Designing a minibinder against a pRiA4b Orf3-like protein

The target is a plasmid pRiA4b Orf3-like domain-containing protein from Streptosporangiaceae, and the sequence used here may represent just one domain.

Target sequence: MDTIHQLKVSLRGVQPVVWRRVHVASTANLWELHCIIQAAMGWENIHLHVFVKDWIEYGDNAKSGYDVTLARLLPKAGARLAYRYDFGDRWDHDIEVEKIHRPAKNVAYPRCSAGGRACPPEDSGGRALSGSAACP

The site combines a helical face, from W31 to A40, with an extended loop and strand, from N106 to G116. Acidic side chains, including D2, E32 and E44, lie around it. The binder has 94 residues.

Starting design: SNEINMFILMLPEKVKDEDIKPDKVKSVILENKKDGSVKVTLEYKDGSKQIITLKNKGFIYFPNPSIIKIENPIKSIRVRKIGGFVPIVVTLYN

Structure prediction before any mutation:
Amino acid sequence: MDTIHQLKVSLRGVQPVVWRRVHVASTANLWELHCIIQAAMGWENIHLHVFVKDWIEYGDNAKSGYDVTLARLLPKAGARLAYRYDFGDRWDHDIEVEKIHRPAKNVAYPRCSAGGRACPPEDSGGRALSGSAACP
Amino acid sequence: SNEINMFILMLPEKVKDEDIKPDKVKSVILENKKDGSVKVTLEYKDGSKQIITLKNKGFIYFPNPSIIKIENPIKSIRVRKIGGFVPIVVTLYN
């Protein structure tokens, strides 16, 4: 059965909260999720990343994310996943599965359906801003 | 509240981002091919077309229908580079 993970990705420690709601095929692996988050945030993958679930790390300098799907790692609504981008400046994110739903008619995935605030520019060192060319 | 209508088309690195003219794109057409590939057509405002075939369909998923047209009102199209990929981020007005 084809399913879609609806994920809320929230940037930790930044106020007002920067967040995005993304819809991703449940068969996506963690490398694909990383790339989708990068695109949704307006970033270009110029730093290392890691996902963390149940004390296990996946990504750079860690276990491979290619072998782990959203369906396997995050099987139910309410499941959570941590995501760190940039080990020096530590952009930490909380990822929550809001629901797992069927694909809508006439909709391609991945997509982003909601979000708050402009994403920080990738080279900002953890502080906001400038941003005219901010994420939508 | 904070509605966004954004599609993320994860193109492989072999696609040259400089060959895409995002401000001149009128519509984007996505088609599932029988061989499992995805055909992406950028239709430009002057009537010309650019066709990109994606062998790795796992980055673009739509089980029904076999063809989707993303057209007006397109708010913006942005082309990014993400180590090994060239995402096209298509944002629509709500």

Every structure and binding effect described here is predicted by computation, not measured. Each mutant is compared with the template, meaning the best design up to that point.

1. R80E reverses the charge of a binder loop residue that only grazes target G42 and E44. Predicted affinity decreases sharply, and no reliable pose emerges. Repulsion between the new glutamate and target E44 is a plausible cause.

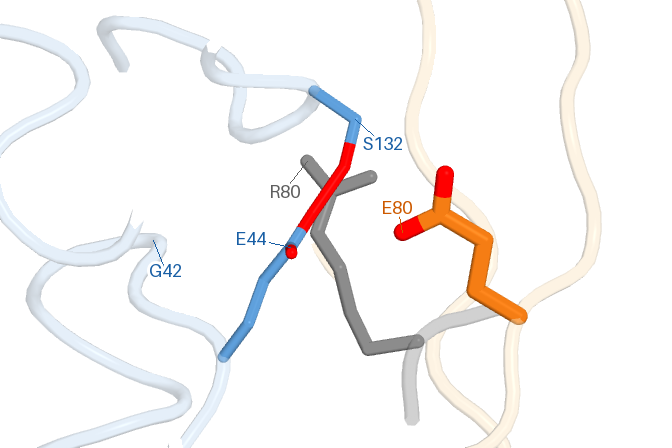
R80E near target G42, E44 and S132, with the old side chain in gray, the new one in orange and target residues in blue. The close-ups each come from a single predicted structure, whose polar contacts are dashed; some don't hold up in repeat predictions, and the text doesn't count them.

2. I68R replaces an isoleucine in the binder's fifth strand that rests against target N106, V107 and A108. Predicted binding is much weaker. The arginine finds no stable partner, and although binder R80 now touches target E44, binder I8 loses target A40 and binder I82 loses target Q38 and A39. A long, charged side chain probably fits this small nonpolar patch badly and unsettles the wider interface.

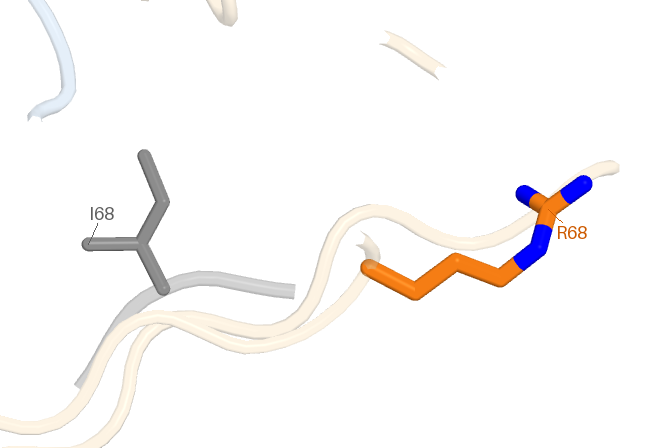
I68R, with the template laid onto the new pose and no target residue near enough to draw.

3. F7Y adds a hydroxyl to a ring in the binder's first strand that lies against target A108 and R111. The mutant is a better predicted binder and becomes the template. Tyrosine keeps the same partners, while new hydrogen bonds involving the backbone join binder I4 to target A114, binder M6 to target R111, and binder G83 to target W31. Binder I4 and F85 give up packing against target C112 and W31, respectively. The hydroxyl shows no hydrogen bond of its own, so the benefit may come from a subtle reseating of the strand.

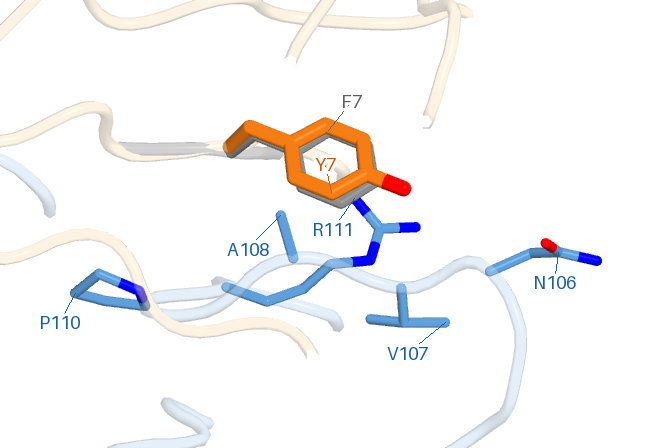
F7Y beside target N106, V107, A108, P110 and R111.

4. P63V alters a binder loop proline that touches target P103. Predicted affinity is essentially unchanged, and the template stays. Valine makes the same contact, suggesting that the proline ring is not required.

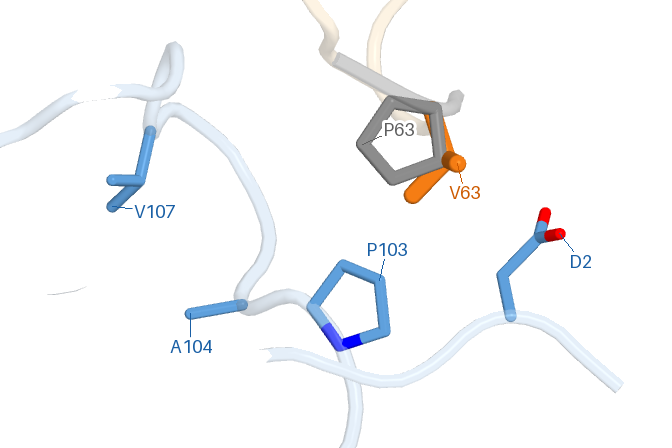
P63V with target D2, P103, A104 and V107.

5. S1T, Y7R and I68L are made together. Binder S1 has no lasting target contact, Y7 lies against target A108 and R111, and I68 covers target N106 to A108. This is a far poorer predicted binder, with no dependable pose. Trading a ring for a positive charge beside target R111 is a reasonable suspect, but the effects cannot be separated.

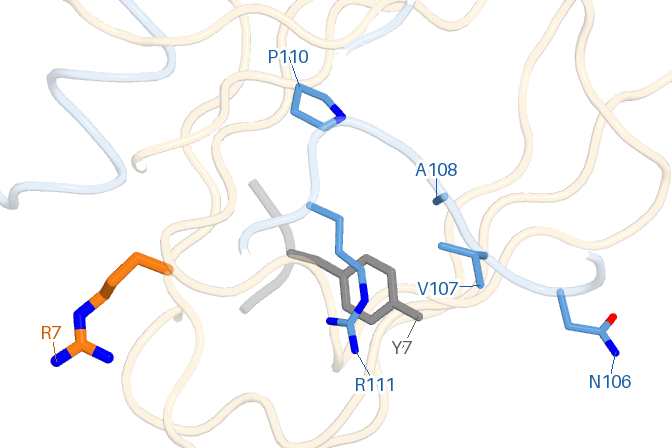
Y7R, laid onto the template's pose, near target N106, V107, A108, P110 and R111.

6. Y7H, F59S and F85K replace three binder aromatics. In the template, Y7 meets target A108 and R111, loop residue F59 meets target A28, E32, I36 and P110, and F85 in the seventh strand meets target E32 and C35. Predicted affinity decreases steeply, and the complex cannot be modelled with confidence. The combination probably removes too much nonpolar surface from both parts of the site.

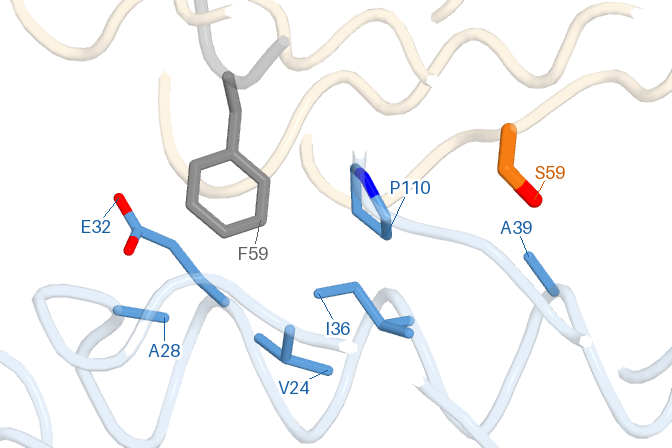
F59S, laid onto the template's pose, among target V24, A28, E32, I36, A39 and P110.

7. E3A, F62L and R80E are combined. Binder E3 has no persistent partner, loop residue F62 touches target A108, and R80 forms a salt bridge with target E44 in this template. Predicted binding is far weaker, again without a trustworthy pose. R80E had this effect alone and may account for it here, so little can be concluded about the other substitutions.

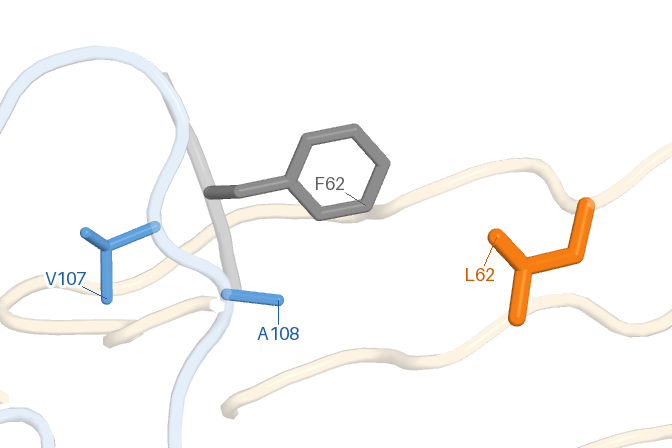
F62L, laid onto the template's pose, next to target V107 and A108.

8. G83Q adds a side chain to a binder loop residue whose backbone hydrogen-bonds to target W31. Predicted affinity holds about level, and the substitution is not kept. Glutamine packs against W31 in place of that bond, while binder R80 gains target G42 and binder P65 loses target N106. These exchanges seem to cancel.

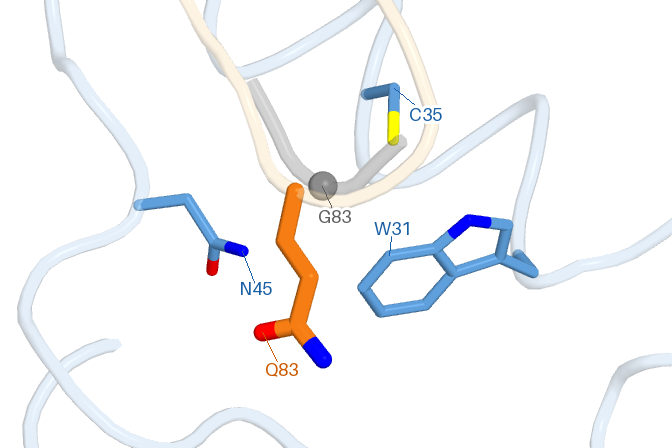
G83Q with target W31, C35 and N45.

9. R80L removes the binder arginine that pairs with target E44. Predicted binding is stronger, and this mutant becomes the template. Leucine packs against target A39, while binder P65 loses its contact with target N106. An exposed salt bridge competes with water and is often worth little, so covering the alanine may be more useful. Unlike glutamate, leucine also brings no negative charge toward E44.

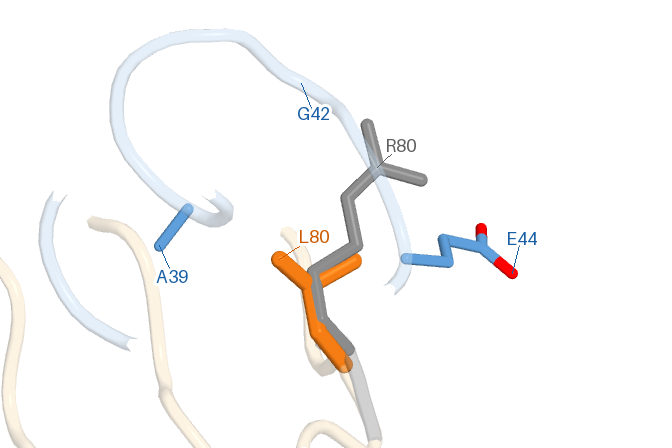
R80L beside target A39, G42 and E44.

10. Y61F, P63A and N64S fall in one binder loop. Y61 packs against target I4 and P103 and shares a backbone hydrogen bond with target Y109, P63 touches target P103, and N64 has no regular partner. Predicted binding is about the same, so the template stands. F61 keeps the tyrosine's contacts and adds target D2 and A25, while neither A63 nor S64 engages the target steadily. The ring and backbone at position 61 may be enough to hold this loop.

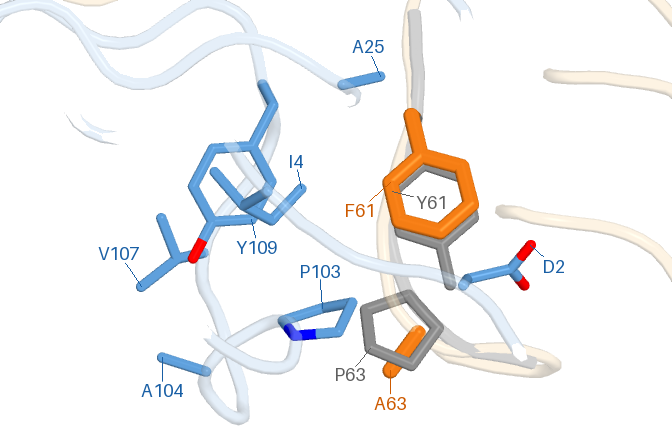
Y61F and P63A with target D2, I4, A25, P103, A104, V107 and Y109.

11. N5D, Y7I and I60L are introduced together. Binder N5 hydrogen-bonds to target R111, Y7 rests on target A108 and R111, and I60 brushes target A108 and Y109. Predicted affinity decreases greatly. D5 forms a salt bridge with R111 and L60 remains marginal, but I7 no longer reaches A108, and binder M10 loses target I36. Lost packing may outweigh the new charge pair, though no single substitution can be blamed.

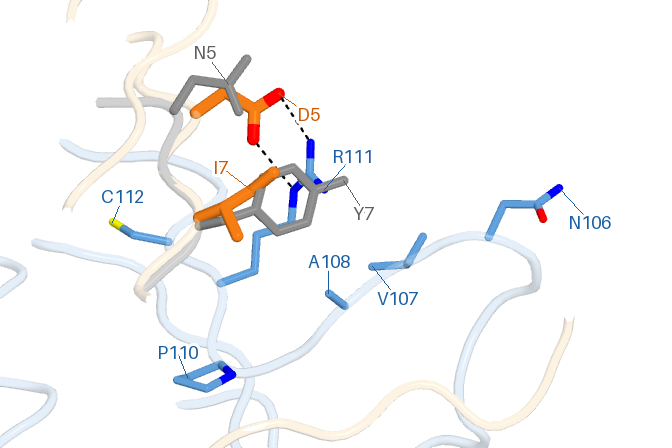
Y7I and N5D near target N106, V107, A108, P110, R111 and C112.

12. Y61F now appears alone, at the binder residue that touches target I4 and P103 and bonds to the backbone of target Y109. The mutant is a comparable predicted binder and is not adopted. Phenylalanine retains those interactions and also packs against target D2, A25 and Y109. Binder N64 gains a backbone hydrogen bond to target N106, which binder P65 also touches. The hydroxyl appears dispensable, and the added contacts bring no evident benefit.

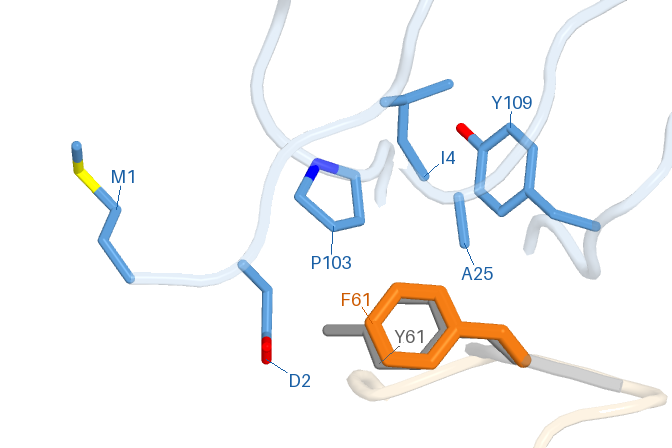
Y61F among target M1, D2, I4, A25, P103 and Y109.

13. N64S shortens a binder loop residue with no consistent target contact. Predicted affinity barely moves, and the template is retained. Serine likewise has no steady partner, which probably explains the tolerance, although binder I4 picks up target R117.

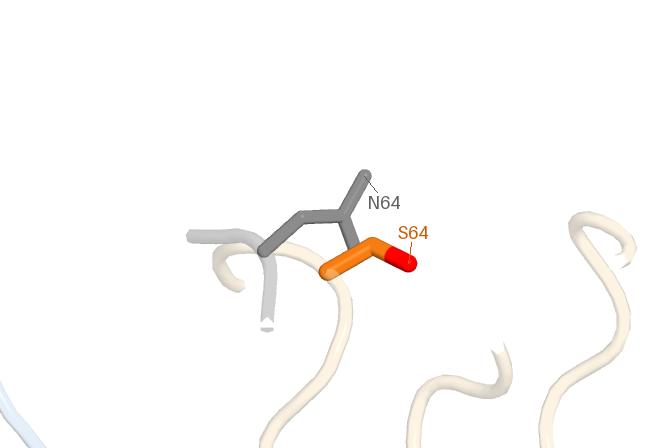
N64S, with no target residue close enough to show.

14. P12D places an acid in the binder's first strand, where the proline makes no stable target contact. Predicted binding is much weaker, and no convincing pose is found. The contacts do not explain this, but the proline may help shape the binder itself.

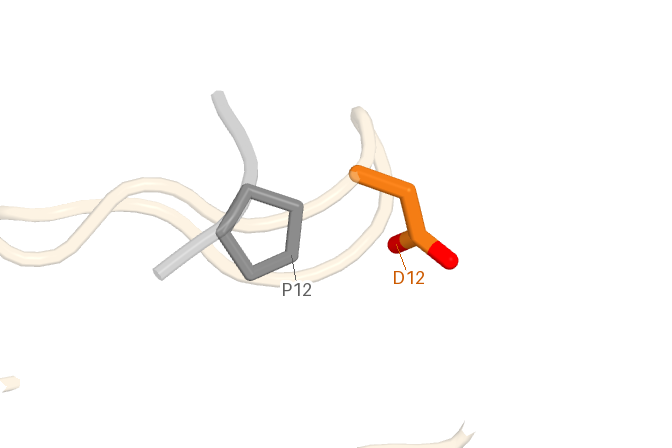
P12D, laid onto the template's pose, with no target residue within drawing range.

15. F59P, N64S and I70L come together. In the current template, binder F59 only skims target Y109 and P110, while N64 and fifth-strand I70 have no steady partners. Predicted affinity increases, and all three substitutions pass into the template. P59 packs against target E32, whereas S64 and L70 make no lasting target contact. Binder I8, Y61 and P63 lose target A39, I4 and P103, respectively. Proline might stiffen the loop, or leucine might adjust the fold. N64S was neutral alone, but the credit cannot be assigned.

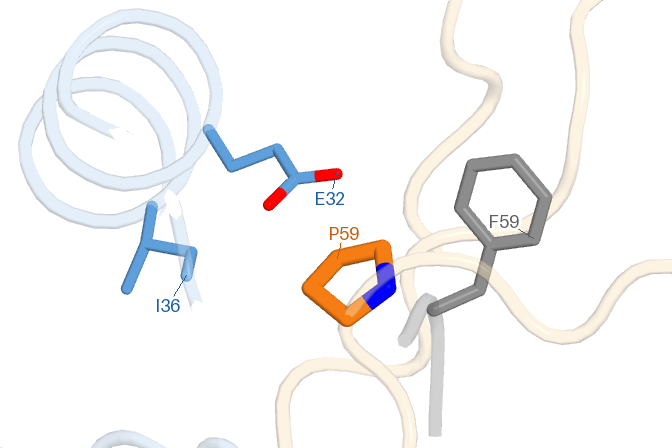
F59P next to target E32 and I36.

16. Y7F, I60R and I68F are combined. Binder Y7 contacts target A108 and R111, I60 lightly touches target Y109 and P110, and I68 spans target N106 to A108. The mutant is a much poorer predicted binder. F7 exchanges R111 for Y109, R60 stays peripheral, and F68 retains only N106. Binder I8 regains target A39, but binder M10 loses target P110 and binder I82 loses A39. Undoing F7Y may contribute, as may a poorly fitting ring at position 68 or the added charge.

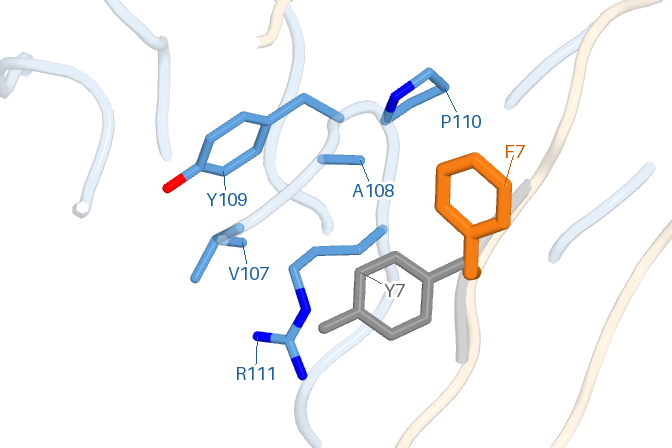
Y7F with target V107, A108, Y109, P110 and R111.

The best design overall is mutant 15, which carries F7Y, F59P, N64S, I70L and R80L. Its predicted binding is far stronger than that of the starting design, and its interface is modelled with confidence.

Final design: SNEINMYILMLPEKVKDEDIKPDKVKSVILENKKDGSVKVTLEYKDGSKQIITLKNKGPIYFPSPSIIKLENPIKSIRVLKIGGFVPIVVTLYN

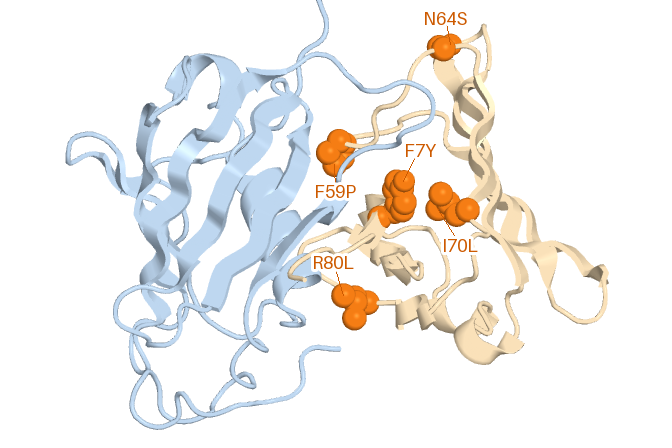
The final complex, with the target in pale blue, the binder in pale orange and side chains that differ from the start as orange spheres.

The predictions favor a binder that pairs its backbone with the target's extended segment. Binder N2, I4, M6, I8 and Y61 bond in this way to target G115, S113, C112, P110 and Y109, respectively, and binder N5 adds a hydrogen bond to target R111. Tyrosine is preferred at binder position 7, against target A108 and R111, while either tyrosine or phenylalanine serves at 61. Binder F62 and I68 supply nonpolar cover around target A108.

On the helical face, the predictions favor nonpolar side chains. Binder I8, M10, L80, I82, F85 and P87 cover the region from target C35 to A40, and binder P59 sits against target E32, though several of these were never varied alone. Binder positions 63, 64 and 83 tolerate the substitutions tried. The clearest things to avoid in the binder are glutamate at 80, arginine at 68 and aspartate in place of P12. Combinations that replace Y7 also fare badly, even when they gain a salt bridge.